Mutations in a nanobody designed against a Kandleria vitulina protein

The target was an Asn/Gln amidotransferase domain-containing protein from Kandleria vitulina, possibly a single domain of it. The site was almost entirely helical and mixed hydrophobic with charged side chains.

Target sequence: MVQQLITKVQKDPKLLDQLTAHPTKTIEQLIGVDLPDEQVDEVIKKVLANVSTDKIGDVLGGLFKK

Starting nanobody (VHH): EVQLAESGGGLVEPGGSLRLSCAASGRTFAIIGRGWGRQAPGKQRELVATIAINGETYYVDSVKGRFTISRDNAKNTVYLQMNSLKPEDTAVYYCNAIRLIKGDSYYISWGQGTQVTVSS

Predicted starting complex, target first:
């Protein structure tokens, strides 16, 4: 499940914006099941950790520079 | 929206240690970092430490080697272990959550703060 979502986001980067804007709806559309919000949030966090490493580093690293 | 609750502040002698905790509740999707900032009297708030969702850590130079950020994902809680405390570390410590928005935009949510006082 999470691995399939990671693969889909790698092929279509616009999907990441949909996941962050409309998490529950987007997960339901991608995998065909309606997950509780807690599970949706955990899935999205795992996807972000695997597909957004450069963006995470840029944002957080930039905050600690003077 | 996310709610943040700090605890663990107090009064400690120079060289002492404290451990701060910050529990989060509410929706956590798109939070890419959790961490701490501090504000000393008469100074601007500064970021102190952050742990990213991928496990990378960031520290302001003045605390490197003395402070350690960690997390317990099951409890939605981050910790700041503060060792070798100095009077200069005296401040209100605020936990934060850094939420990614569209593109490179971000938003920082702050807690209410916990006082840390280091005095001889």
């Amino acid at each position: 499940m999470v691995q399939q979502l990671i693969t889909k986001v790698q092929k279509d980067p616009k999907l990441l914006d949909q996941l962050t804007a409309h998490p529950t709806k987007t997960i339901e559309q991608l995998i065909g099941v309606d997950l509780p919000d807690e599970q949706v949030d955990e899935v999205i966090k795992k996807v972000l950790a695997n597909v957004s490493t450069d963006k995470i580093g840029d944002v957080l690293g930039g905050l600690f520079k003077k | 929206e996310v709610q943040l609750a700090e605890s663990g502040g107090g009064l400690v002698e120079p060289g002492g240690s404290l451990r701060l905790s910050c529990a989060a509740s509410g929706r956590t999707f798109a939070i890419i970092g959790r961490g701490w900032g501090r504000q000393a009297p008469g100074k601007q708030r500064e970021l102190v430490a952050t742990i990213a969702i991928n496990g990378e850590t960031y520290y302001v130079d003045s605390v490197k080697g003395r402070f350690t950020i960690s997390r317990d994902n099951a409890k939605n809680t981050v910790y700041l272990q503060m060792n070798s405390l100095k009077p200069e570390d005296t401040a209100v410590y605020y936990c934060n959550a850094i939420r990614l928005i569209k593109g490179d935009s971000y938003y920082i949510s702050w807690g209410q703060g916990t006082q840390v006082t280091v005095s001889s």

All structures and outcomes were computed from predictions of the interface, and none was measured. Numbering is sequential along each chain rather than by an antibody scheme. Mutations always refer to the binder. Each variant was made from and compared with the reference, the best design up to that point.

Variant 1. Y59F in CDR2 was paired with D104F in CDR3. Y59 had only grazed target F64, and D104 target K55 and V59. The variant scored above the starting design and became the reference. F104 packed against target L16, S52 and K55, while F59 remained peripheral. The new ring plausibly covered nonpolar surface that a short carboxylate could not, though neither mutation was tested alone.

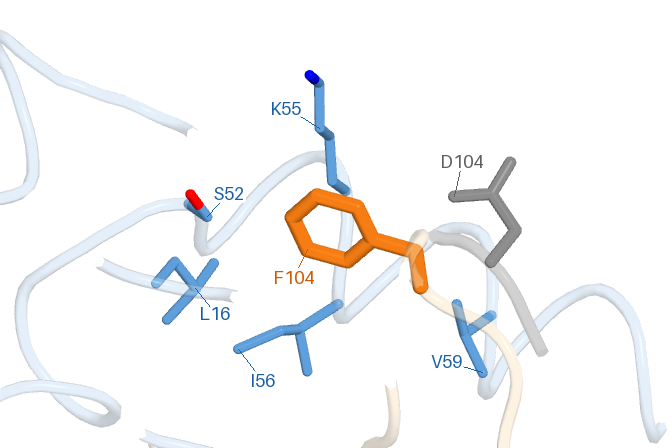
D104F beside target L16, S52 and K55, with the old side chain gray, the new one orange and target residues blue. Throughout, dashed lines are the polar contacts of just the one model drawn; a bond that most other predictions lack is treated as absent in the text.

Variant 2. E56R changed a CDR2 residue with no persistent target contact, and F104Y added a hydroxyl to the ring lying on target L16, S52 and K55. By the model, this variant was more likely to bind, and both mutations were kept. Y104 retained the packing and formed a hydrogen bond to target S52, the most apparent explanation. R56 stayed unengaged, although a longer-range charge effect could not be excluded.

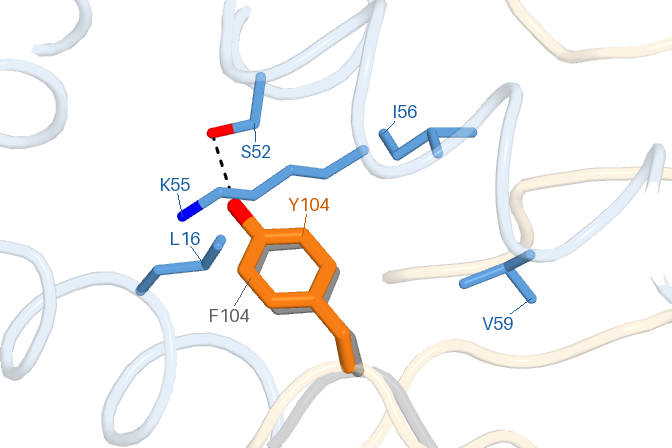
F104Y with target L16, S52 and K55.

Variant 3. F29P replaced a CDR1 ring resting on target P23, D41 and I44, and I101M changed a CDR3 residue that brushed target T20. The pair scored below the reference. P29 reached only target P23, and M101 remained marginal, suggesting that the lost packing went uncompensated.

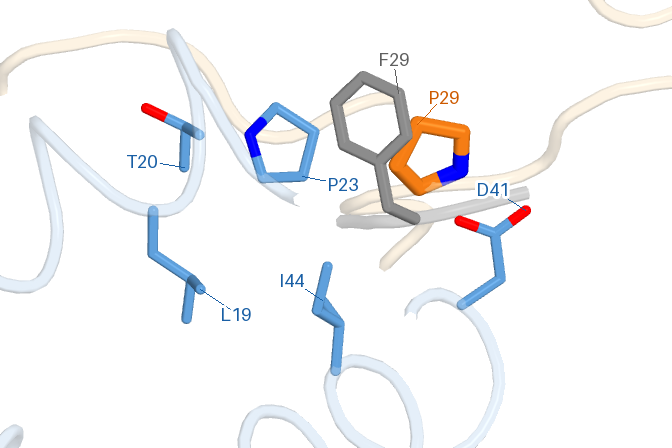
F29P with target P23, D41 and I44.

Variant 4. F29P was next combined with I98V, which shortened a CDR3 side chain lying against target L60. The model rated binding less likely. V98 touched target L60 and L63, but P29 again met only target P23. Modest gains around target L60 and L63 apparently did not offset the missing ring.

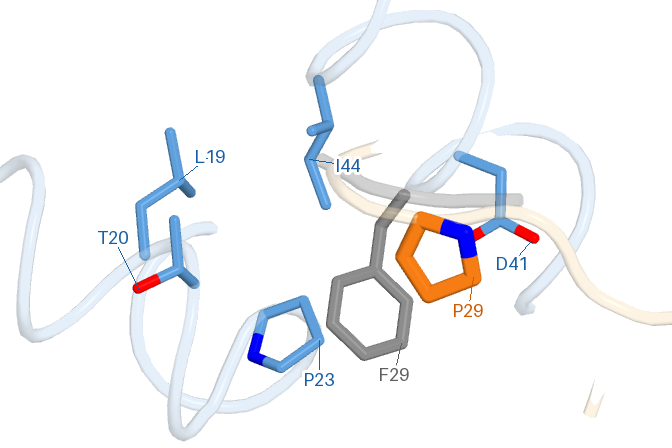
F29P near target L19, T20, P23, D41 and I44.

Variant 5. A30M lengthened a CDR1 residue that contacted target T20, while F59E put a charge at the position skirting target F64. The result fell below the reference. M30 reached target L19, T20 and L48, but binder R27 lost its packing on target D37. A carboxylate near a hydrophobic patch may have been costly, though E59 made too little contact to establish this.

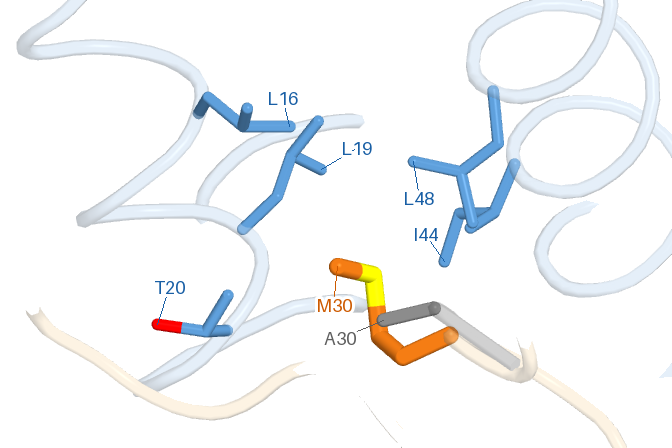
A30M with target L19, T20 and L48.

Variant 6. F29P was joined by K102H, at a CDR3 lysine that lay against target D17. This design was far less likely to bind, by the model. P29 touched only target D41, and H102 shifted to target A21. Binder G103 lost a backbone hydrogen bond to target D17, and binder L100 lost target L16. Removing a positive charge beside an aspartate may have loosened CDR3, compounding the CDR1 loss.

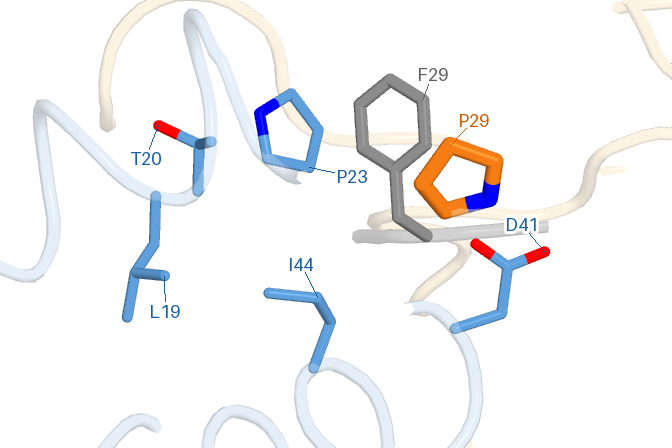
F29P beside target P23, D41 and I44.

Variant 7. F29P and A30M were made together, replacing the ring on target P23, D41 and I44 and the methyl group on target T20. The combination scored above the reference and replaced it. P29 contacted target P23 and D41, and M30 spanned target L19, T20 and L48, although binder T28 lost its backbone hydrogen bond to target D41. Each mutation had scored lower with other partners, so the two seemed complementary: methionine may have supplied the missing hydrophobic bulk while proline restrained the loop.

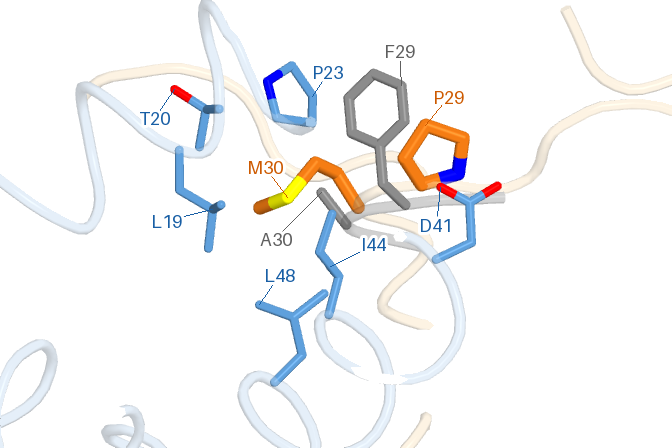
F29P and A30M with target L19, T20, P23, D41 and L48.

Variant 8. L100S and Y104T placed small polar residues in CDR3. L100 had covered target L16 and T20, while Y104 had packed on target L16, K55 and V59 and hydrogen-bonded to target S52. The variant scored far below the reference. The model could not place it reliably, probably because the loop had lost its main hydrophobic anchors at once.

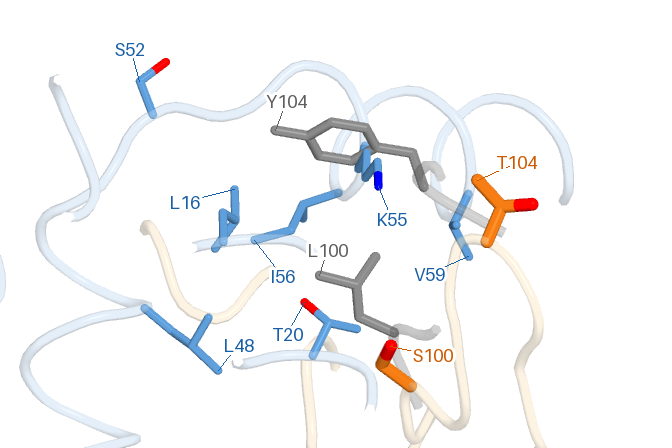
Y104T and L100S with target L16, T20, S52, K55 and V59.

Variant 9. I31T altered a CDR1 residue that grazed target L48, and R99N a CDR3 residue that grazed target T20 and P23. Predicted binding became much less likely. T31 stayed marginal, N99 had no lasting contact, and binder Y104 lost its hydrogen bond to target S52. The direct contacts did not explain so large a drop; the original residues may have supported the loop conformations.

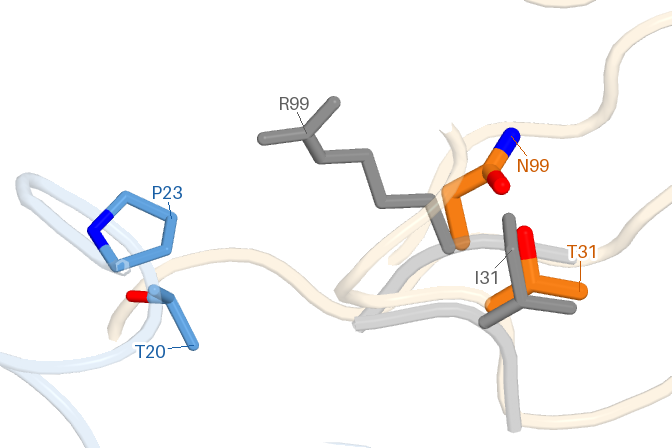
I31T and R99N near target T20 and P23.

Variant 10. R27K changed a CDR1 arginine that formed salt bridges with target D37 and D41 and a hydrogen bond with target T24. Y104L replaced the ring on target L16, K55 and V59, along with its bond to target S52. Together they scored well below the reference. K27 scarcely reached target D37, and L104 kept only target K55. Preserving charge and hydrophobicity was apparently insufficient without the branched guanidinium and broad ring.

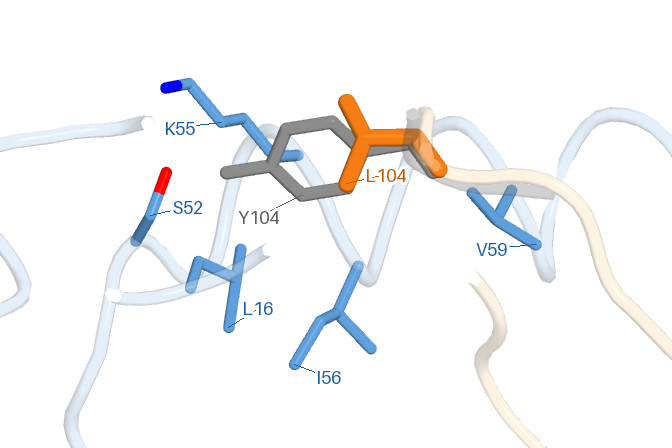
Y104L with target L16, S52, K55 and V59.

Variant 11. P29D and Y104K introduced charges in place of the proline on target P23 and D41 and the tyrosine beside target K55. The model judged binding far less likely. Neither new residue held a contact, the binder shifted, and its L100 left target L16 and T20. Repulsion was a plausible contributor, since each charge was introduced near a like charge on the target.

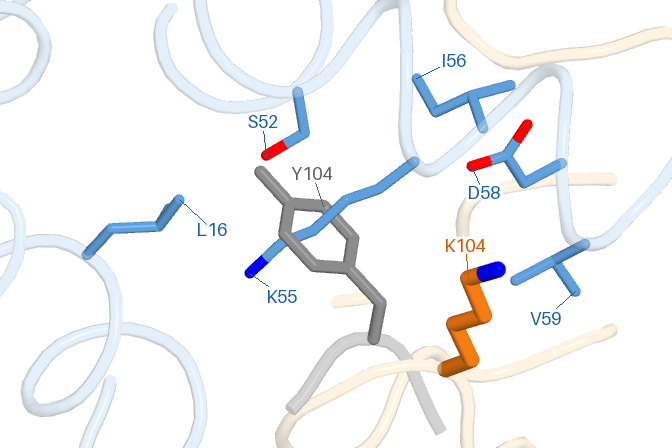
Y104K with target L16, S52, K55, D58 and V59.

Variant 12. P29N replaced the same proline, and I53P changed a CDR2 residue packed against target K45, L48 and A49. The score lay far below that of the reference. N29 kept target P23 and hydrogen-bonded to target D41, but P53 lost target K45, and the bond between binder Y104 and target S52 disappeared. Moving proline from one loop to another may have disturbed both backbones.

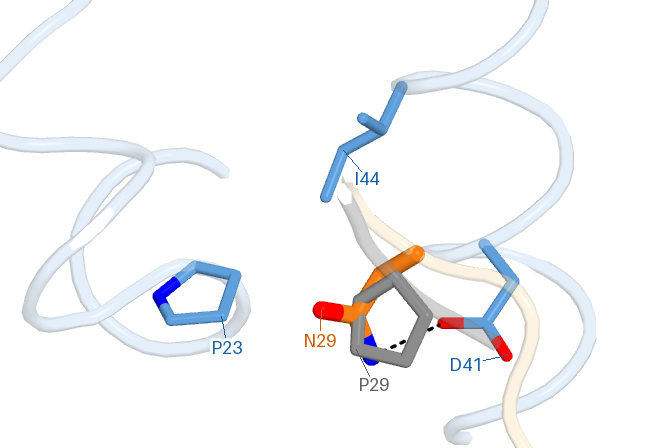
P29N with target P23, D41 and I44.

Variant 13. M30F substituted a ring for the methionine on target L19, T20 and L48. K102P replaced the lysine that lay on target D17 and made a backbone hydrogen bond to target T20. This variant was less likely to bind, by the model. F30 extended to target P23 and I44, but binder R27 lost its hydrogen bond to target T24. P102 lay on target T20 and A21, without the former bond or the D17 contact. The polar losses may have outweighed the added packing.

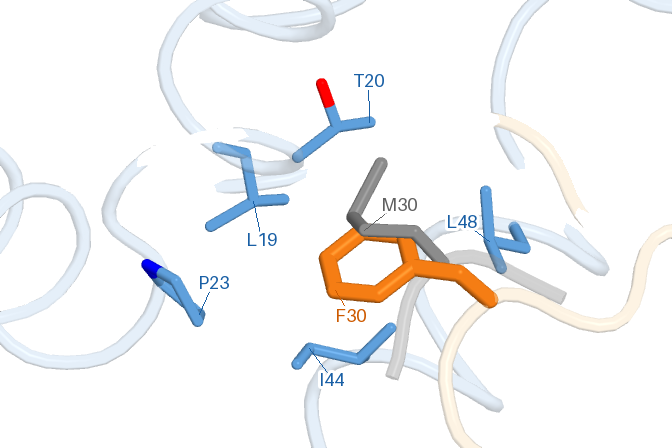
M30F with target L19, T20, P23, I44 and L48.

Variant 14. K102P was paired with T28S, at a CDR1 residue in light contact with target D41 and K45. The design scored far below the reference. S28 disengaged, P102 again traded target D17 for A21, and binder Y104 lost its bond to target S52. Proline lacks both a charge and a backbone NH, which may have unsettled CDR3.

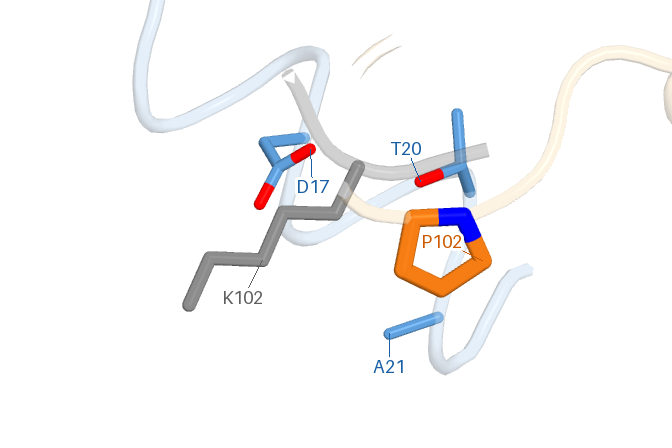
K102P with target D17, T20 and A21.

Variant 15. I53V trimmed the side chain on target K45, L48 and A49, and I101M again changed the residue brushing target T20. The model found binding more likely, and this became the reference. Both positions kept their contacts, while binder R27 regained packing on target D41 and binder T28 its backbone hydrogen bond to that residue. The smaller valine may have let CDR1 settle closer, but its effect was not separated from that of M101.

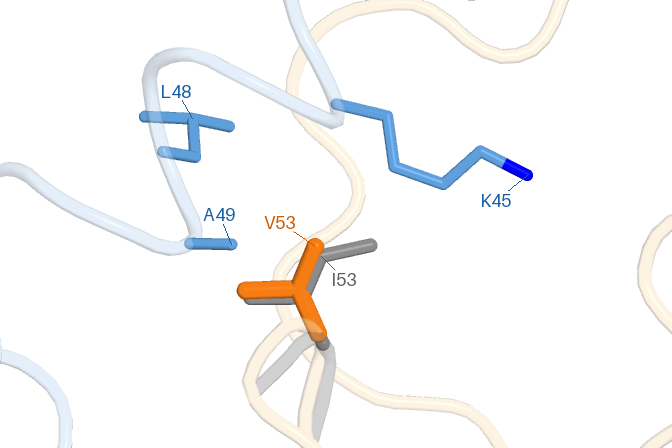
I53V with target K45, L48 and A49.

Variant 16. V53I restored isoleucine against target K45, L48 and A49, and K102P replaced the lysine on target D17. The pair scored far below the reference. I53 touched the same residues, P102 moved to target T20 and A21, and the hydrogen bonds from binder T28 and Y104 were lost. Every replacement of K102 had accompanied a decline, suggesting that the lysine mattered, although it was never changed alone.

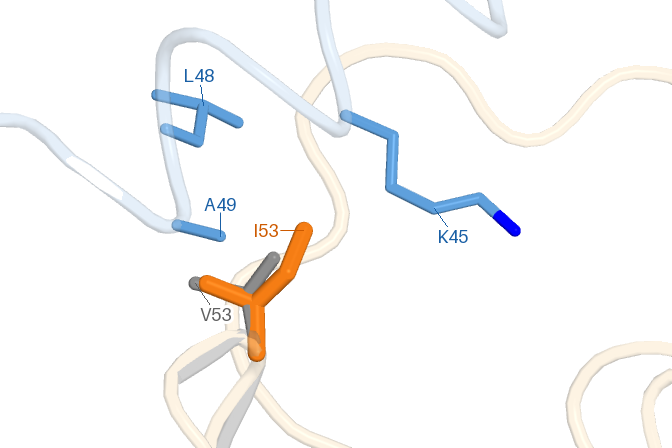
V53I with target K45, L48 and A49.

Variant 15 was the best overall and scored far above the starting design, with a confidently predicted interface. It carried F29P, A30M, I53V, E56R, Y59F, I101M and D104Y.

Final sequence: EVQLAESGGGLVEPGGSLRLSCAASGRTPMIIGRGWGRQAPGKQRELVATIAVNGRTYFVDSVKGRFTISRDNAKNTVYLQMNSLKPEDTAVYYCNAIRLMKGYSYYISWGQGTQVTVSS

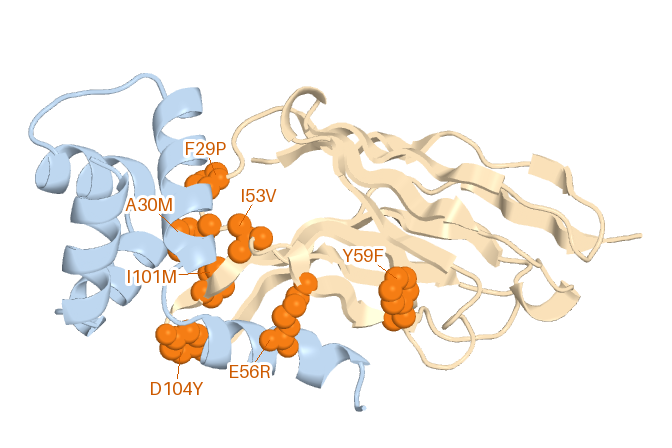
The whole final complex, with the target pale blue, the binder pale orange and side chains that differ from the start as orange spheres.

The predictions favored broad hydrophobic coverage with specific polar contacts at its edges. In CDR1, they preferred R27 against target D37 and D41, and P29 together with a flexible, nonpolar M30 reaching target L19, I44 and L48. In CDR2, a compact V53 suited target K45, L48 and A49. In CDR3, they favored L100 on target L16 and T20, K102 beside target D17, and an aromatic residue at 104, preferably tyrosine bonded to target S52. Binder I32, L47, Y58, I98 and Y106 covered the hydrophobic stretch from target I56 to F64, though most were never varied. Within the limits of paired mutations, the predictions disfavored nonaromatic residues at 104, polar residues at 29 or 100, proline at 53 or 102, and added packing that came at the expense of the polar anchors.